Mutations in a nanobody directed at a Paenibacillus core-binding domain

The target is a core-binding (CB) domain-containing protein from Paenibacillus.

Target sequence: MMFEKFLNHLQQLGKADKTIQNYVASWNAFEKWMRVADPLVTDACYATQKDISDYKRYMLKSGCLNGSPAKPSTMQFRFVQLNAIFRFFC

Starting nanobody, numbered sequentially along the chain: QVQLQESGGGLVQAGGSLRLSCAASGSIIRINTAGWYRQAPGKQREFVAISFSGGTFDAGSVKGRFTISRDNAKNTVYLQMNSLEPEDTAVYYCNVNTLGGDYWGQGTQVTVSA

A model of the two together, with the target as the first chain:
């Protein structure tokens, strides 16, 4: 629901489909992690700052993004995207 | 390991409809995100529609004409394509993302004649 509104917002701003796909990938990775890490949260849009910080720490330790190896710089870019998503929610 | 089998492609006249299916089999834990992508001759692959746990999102070029849906009991993802245009001619690929990995189908051809 909230994430769908964010994607519509990006589309209205004229963002390329590739950019939108990258945001979907960042959100999907976070949502998958949240289901395991904090199963009491019913929607990842309600994640706390602690949840987000824990996720970033976990991802940097793992070295993977959506099951594939990724460089730390790629992960930091994905974290910037995640921050932008949550900034939109608020 | 997950295998994806696409079906439902073919030749259709402009203005017509097709329903694509993508059946997932194997060691399926949970489908988190599913999507349809397409690639026309001489063009880059582009996204068409995405289904995620909180909803769906359609590319601007197909908005209002194509609808992605799921049948969780069958582990199957669908793309209902209405009001087809010659510009929709492409190979359509299913993508399924699970906790265990990211999987792609082999593609199914959709051809829309004038």
């Amino acid at each position: 629901m909230m994430f769908e509104k964010f994607l519509n917002h990006l589309q209205q701003l004229g963002k390329a489909d590739k950019t939108i796909q990258n945001y979907v990938a960042s959100w999907n990775a976070f949502e998958k992690w949240m289901r395991v890490a904090d199963p009491l949260v019913t929607d990842a849009c309600y994640a706390t700052q602690k949840d987000i910080s824990d996720y970033k720490r976990y991802m940097l330790k793992s070295g993977c993004l959506n099951g594939s190896p990724a460089k730390p710089s790629t992960m930091q870019f994905r974290f910037v995207q995640l921050n932008a998503i949550f900034r939109f929610f608020c | 390991q997950v295998q994806l089998q696409e079906s439902g492609g073919g030749l259709v006249q402009a203005g017509g409809s097709l329903r694509l299916s993508c059946a997932a089999s194997g060691s399926i834990i949970r489908i988190n995100t599913a999507g349809w992508y397409r690639q026309a001759p001489g063009k880059q692959r582009e996204f068409v529609a995405i289904s995620f746990s909180g909803g769906t999102f359609d590319a601007g070029s197909v908005k209002g004409r194509f609808t992605i849906s799921r049948d969780n009991a069958k582990n199957t993802v669908y793309l209902q394509m209405n009001s087809l245009e010659p510009e929709d001619t492409a190979v359509y690929y299913c993508n399924v993302n699970t906790l265990g990995g990211d999987y792609w189908g082999q593609g199914t051809q959709v051809t829309v004649s004038a």

Every structure and every effect on binding described here is predicted by computation, not measured.

The first variant carries T33S in the nanobody's CDR1 and F57L in CDR2, and it is predicted to impair binding. Both mutations shorten a side chain, and the second removes an aromatic ring. Neither this variant nor the starting design is placed reliably on the target, so no contact explains the difference. The starting design remains the baseline, the best design so far, on which each new variant is built.

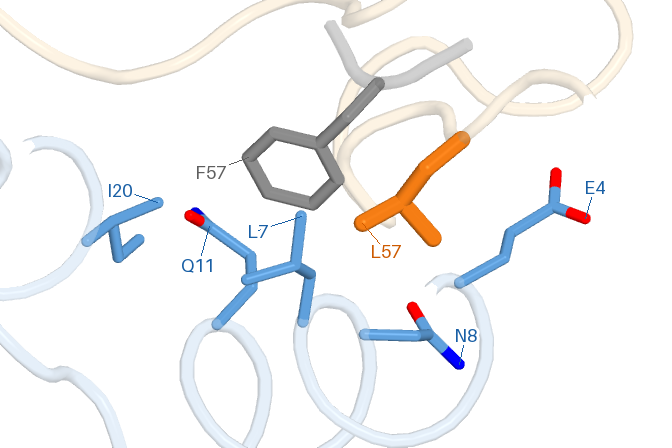
F57L beside target E4, L7, N8, Q11 and I20, with the old side chain gray, the new one orange and target residues blue, as in all close-ups. In every panel, a dashed line is a polar contact in that particular model; a bond that most other predictions lack is treated as absent in the text.

Pairing G55E with T56S in CDR2 is predicted to be harmful. A flexible glycine gives way to an acid, and its neighbor loses a methyl group. The docking stays uncertain, the cause is unresolved, and the pair is dropped.

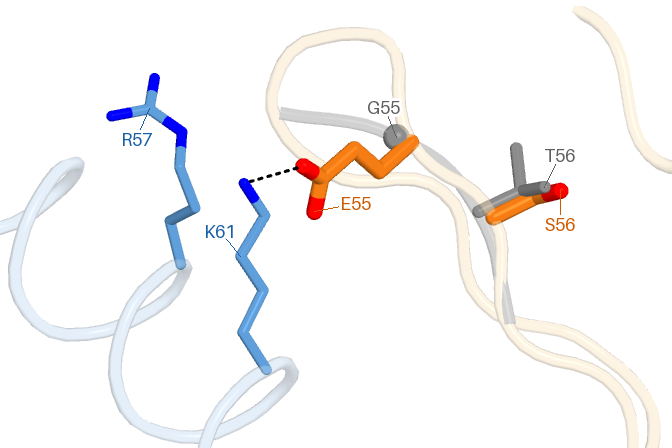
G55E and T56S near target R57 and K61, with the old binder laid onto the new pose.

S53G in CDR2, together with L99W in CDR3, is predicted to destabilize the complex. One loop gains freedom and the other a large ring, but there is no dependable interface against which to judge either change. The baseline stands.

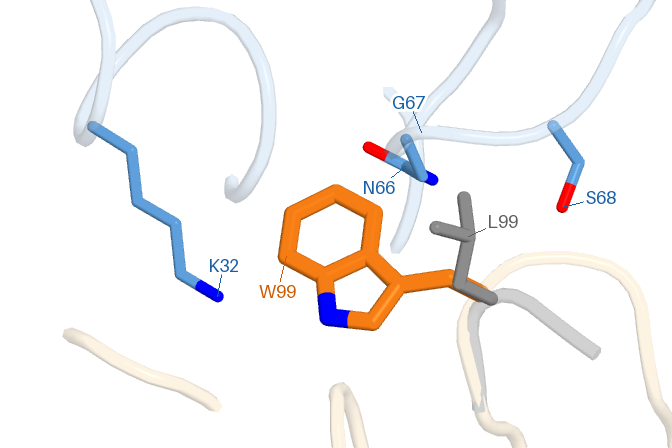
L99W near target K32, N66, G67 and S68, with the old binder laid onto the new pose.

With S53D and F57P, predicted binding diminishes. Proline restricts the backbone and aspartate adds a charge to CDR2, although the unsettled pose cannot show whether either matters. Neither is kept.

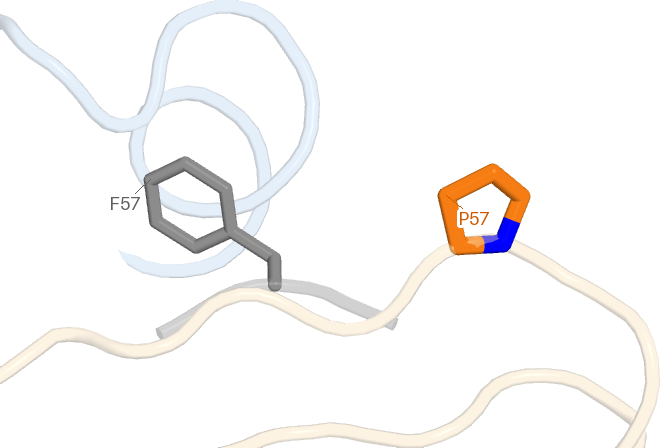
F57P, with the old binder laid onto the new pose and no target residue close enough to draw.

The combination of S53K and G54M is predicted to impair binding. Two small CDR2 residues become long ones, and the nanobody still finds no definite position on the target. These mutations are also discarded.

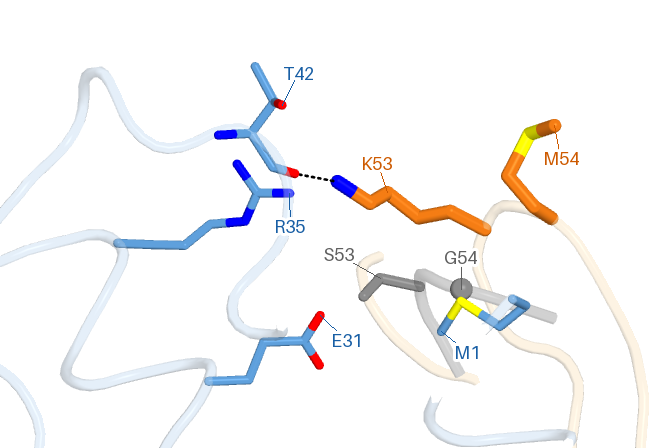
S53K and G54M with target M1, E31, R35 and T42.

N32Y, in CDR1, is predicted to be harmless but no help. The tyrosine rests against target K32 and R35, whose long side chains can accommodate an aromatic ring. This gives the position identifiable contacts without an overall gain, so the asparagine stays.

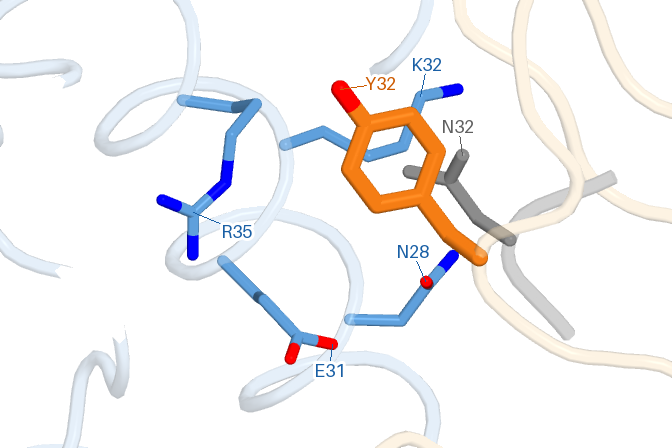
N32Y with target N28, E31, K32 and R35.

The CDR2 mutation I50N is predicted to boost binding greatly. Where the isoleucine design had no trustworthy pose, N50 forms a hydrogen bond with Q21 on a target helix. The two residues are similar in size, but only asparagine can pair with the glutamine's amide, which suggests that this site needs a compact polar group. This variant becomes the baseline.

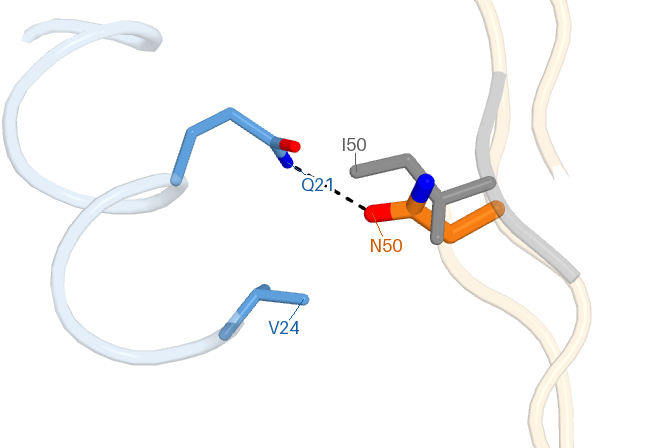
I50N with target Q21 and V24.

T56A with F57Q is predicted to destabilize the complex severely. In the baseline, binder T56 only grazes target E4, whereas F57 lies against target L7, N8, Q11 and I20. After the mutations the pose is no longer reliable. Losing a ring that covers two hydrophobic residues is the likelier cause, though the changes are not separated, and both are rejected.

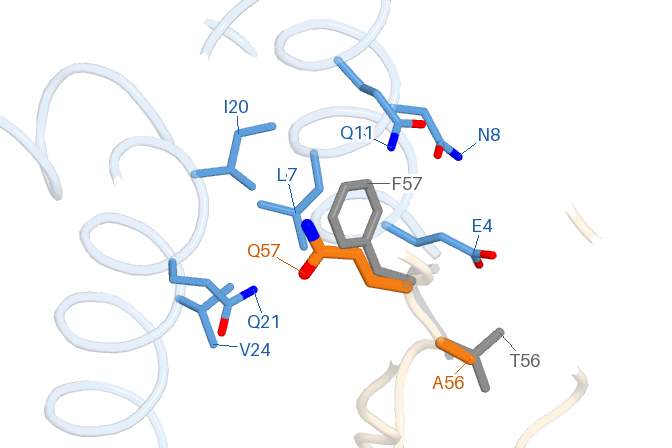
F57Q and T56A, laid onto the earlier pose, with target E4, L7, N8, Q11, I20, Q21 and V24.

Introducing G54K and D58Y into CDR2 is predicted to improve binding. The glycine merely brushed target M1 and E4, while the lysine reaches D43 in a target loop and forms a salt bridge. Position 58 keeps its hydrogen bond to target Q11, which uses the binder's backbone and so survives the exchange. Framework K63 also gains a hydrogen bond to target N8. The new charge pair is a plausible source of the gain, but the tyrosine may contribute, and both mutations enter the baseline.

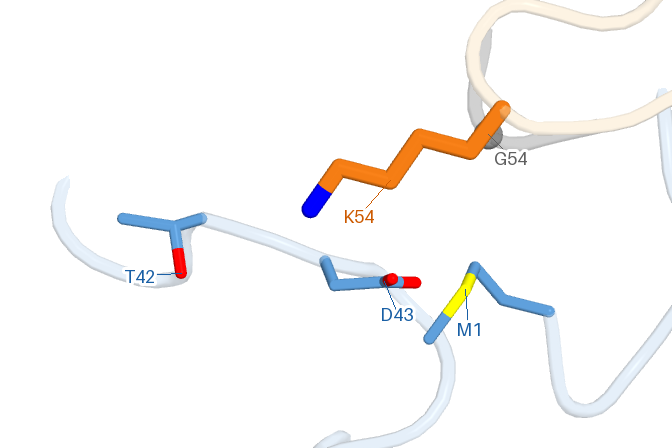
G54K with target M1, T42 and D43.

F52L, also in CDR2, is predicted to be very harmful. The phenylalanine sits on a hydrophobic patch formed by target F3, L7 and V24, and with leucine the complex loses its defined arrangement. In this background the smaller side chain may cover too little of the patch to hold the nanobody in place. The baseline keeps F52.

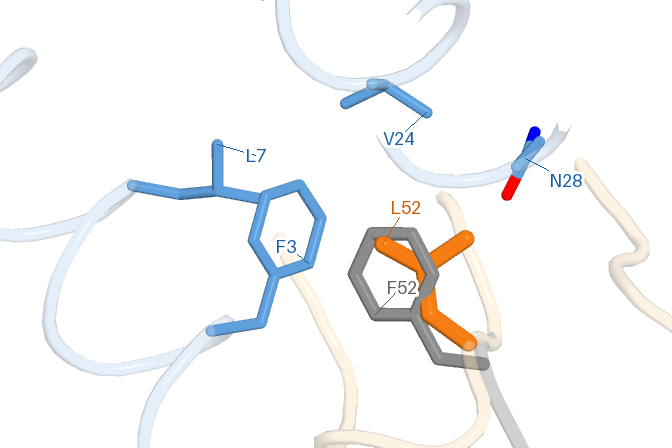
F52L, laid onto the earlier pose, with target F3, L7, V24 and N28.

R30S in CDR1 and N97D in CDR3 together leave predicted binding about the same. Binder R30 lies near the like-charged target R35, which the serine only just touches. N97 had slight contact with target N28 and K32, whereas D97 presses against K32 and forms a salt bridge with it. Binder N32 also comes to rest on target R35. These changes look favorable, and the contacts do not explain the lack of gain. The pair is not adopted.

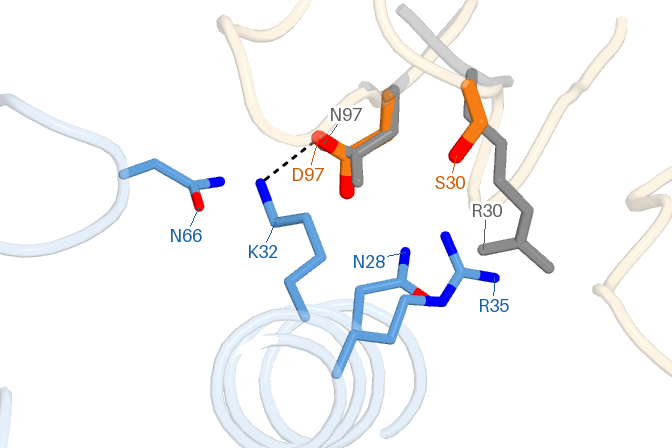
N97D and R30S with target N28, K32, R35 and N66.

On its own, R30S is predicted to be neutral. The serine removes the positive charge beside target R35 but makes no lasting contact itself. Any repulsion from the arginine therefore seems minor, or is offset by its contact with the target, and R30 remains.

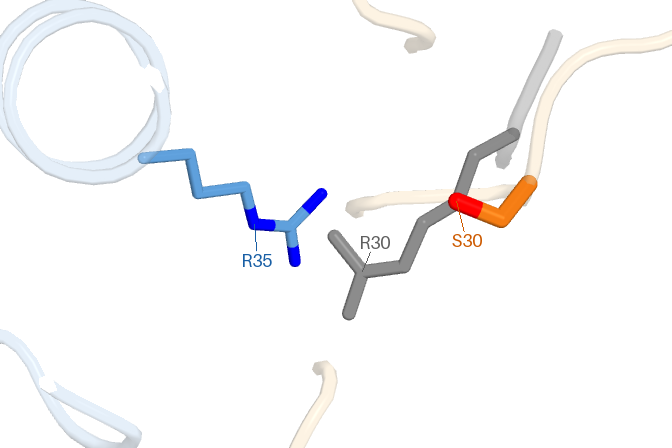
R30S with target R35.

Combining N50K with F57M is predicted to diminish binding sharply. The mutations replace both the amide that bonds to target Q21 and the ring that covers target L7, N8, Q11 and I20. Two long, flexible side chains take their places, and no reliable pose results. Either substitution could be responsible, and neither is retained.

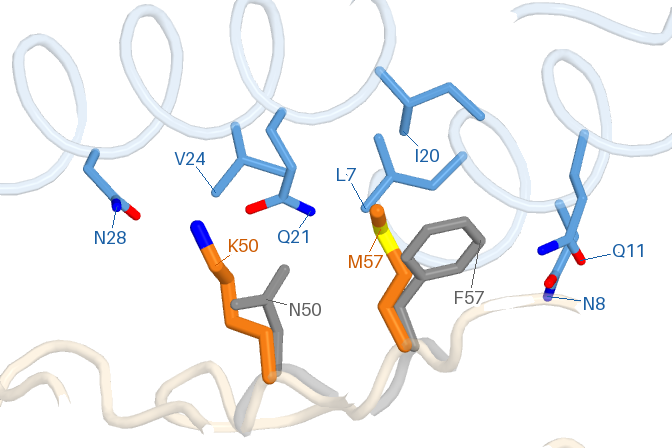
F57M and N50K, laid onto the earlier pose, with target L7, N8, Q11, I20, Q21, V24 and N28.

F52L combined with N97D is predicted to stabilize the complex. L52 keeps contact with target F3 and L7, giving up V24 and meeting E4. D97 forms the salt bridge to target K32 and now both touches and hydrogen-bonds to target N28. Elsewhere, binder N32 gains a hydrogen bond to N28, binder T33 stops packing against it, and binder K54 settles onto target D43.

The two mutations appear to depend on each other, since F52L alone was predicted to be very harmful and N97D brought no gain alongside R30S. Perhaps the aspartate secures the pose, while the smaller leucine lets the nanobody shift toward better bonds with target N28. Both are carried into the baseline.

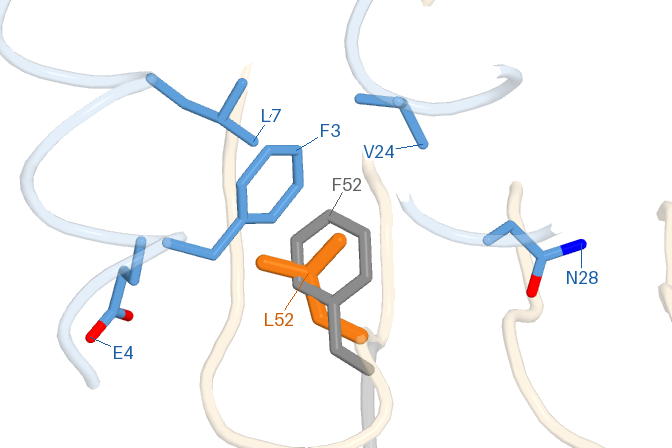
F52L with target F3, E4, L7, V24 and N28.

N50R is predicted to impair binding drastically. The asparagine's hydrogen bond to target Q21 gives way to an uncertain pose. Arginine can donate hydrogen bonds too, so polarity alone seems insufficient, and its length or charge probably fits poorly here. That reading agrees with the earlier lysine variant, and N50 stays.

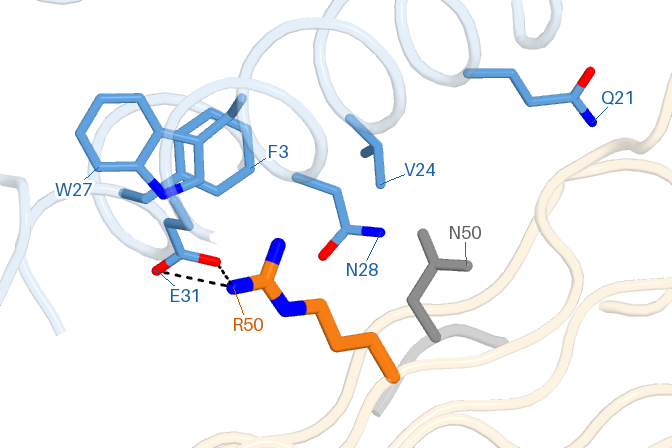
N50R with target F3, Q21, V24, W27, N28 and E31.

For F57Y with the CDR3 mutation T98V, the prediction is a strongly destabilized complex. F57 had covered its four target residues and T98 had bonded to target K32 through its backbone, but the variant cannot be placed with confidence. Valine could in principle keep a backbone bond, which directs suspicion toward the tyrosine without settling the matter. The baseline is unchanged.

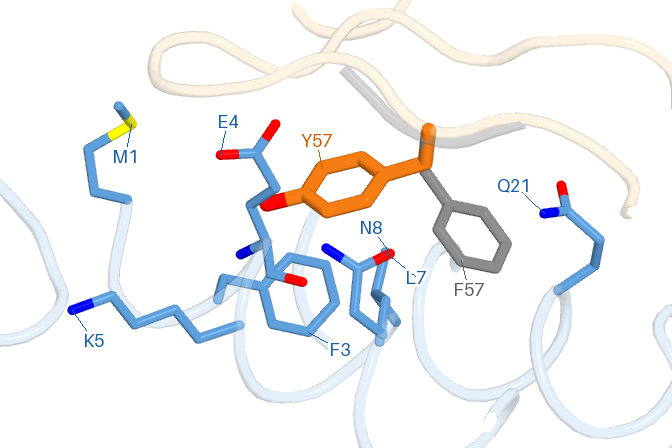
F57Y, laid onto the earlier pose, with target M1, F3, E4, K5, L7, N8 and Q21.

F57Y alone is predicted to be highly harmful. One added hydroxyl is enough to unsettle the pose, possibly because the site around target L7 and I20 has no room or bonding partner for it. This mutation could account for the preceding result, leaving the effect of T98V unknown. The phenylalanine is kept.

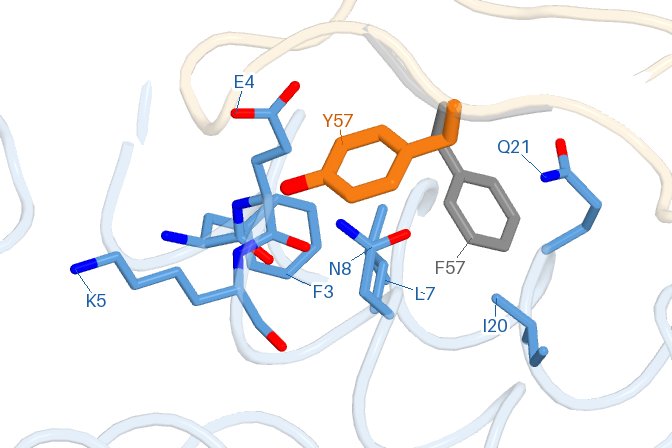
F57Y, laid onto the earlier pose, with target F3, E4, K5, L7, N8, I20 and Q21.

L52I and A59H, both in CDR2, are predicted to diminish binding markedly. L52 had rested on target F3, E4 and L7, while A59 only skimmed target Q11 and D17. The variant has no dependable pose. Isoleucine branches nearer the backbone and histidine needs far more room than alanine, so either could disturb the fit. Both are set aside.

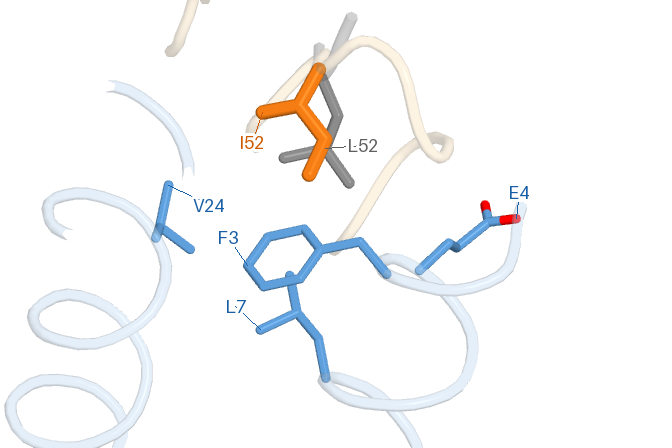
L52I, laid onto the earlier pose, with target F3, E4, L7 and V24.

K54G with Y58E is predicted to impair binding substantially. The glycine forms a backbone-to-backbone hydrogen bond with target M1, but the lysine's packing and salt bridge with target D43 are gone. E58 preserves the backbone bond to target Q11. Binder T56 loses its backbone bond to target E4, and binder D97 its packing against target N28. The variant roughly reverses the earlier G54K and D58Y pair, again supporting that pair without isolating either member, and it is not kept.

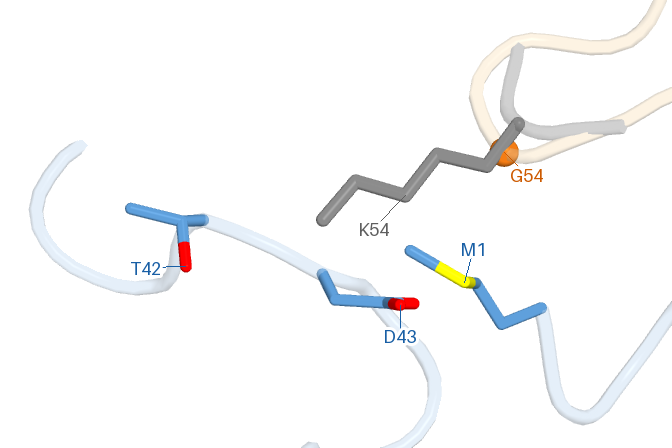
K54G with target M1, T42 and D43.

The best design overall carries I50N, F52L, G54K, D58Y and N97D. It has a confidently modelled interface and is predicted to bind far better than the starting nanobody.

Final sequence: QVQLQESGGGLVQAGGSLRLSCAASGSIIRINTAGWYRQAPGKQREFVANSLSKGTFYAGSVKGRFTISRDNAKNTVYLQMNSLEPEDTAVYYCNVDTLGGDYWGQGTQVTVSA

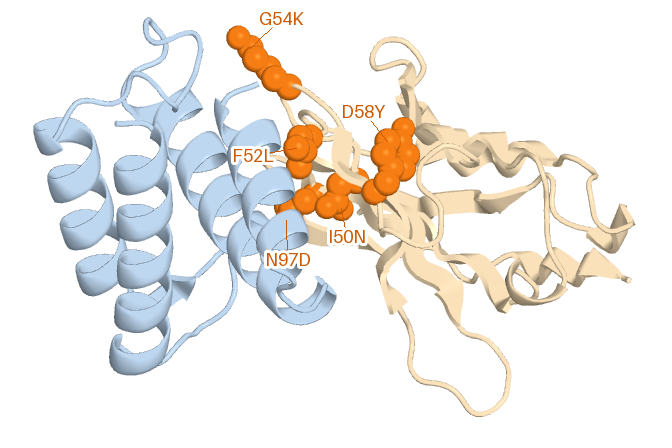
The whole final complex, with the target pale blue, the binder pale orange and side chains that differ from the start as orange spheres.

For this target, the predictions favor a binder whose CDR2 covers the hydrophobic face of the helices, with specific polar contacts around it. Position 57 prefers phenylalanine against target L7, N8, Q11 and I20. Position 52 suits a hydrophobic side chain over target F3 and L7, with leucine favored only in company with D97. Position 50 calls for the short amide of asparagine facing target Q21, a residue also contacted by framework Y37 and F47.

Two complementary charges complete the favored arrangement: binder K54, introduced with Y58, meets target D43, and binder D97 meets target K32 while bonding to N28. Binder N32, T33 and S53 add hydrogen bonds to target N28 or E31, and binder L99 rests on target K32 and R35. Positions 56, 58 and 98 bond through their backbones, while position 30 tolerates serine or arginine. The predictions argue against isoleucine or a long basic residue at 50, even an extra hydroxyl at 57, leucine at 52 without its partner mutation, and the joint return to glycine at 54 and an acid at 58.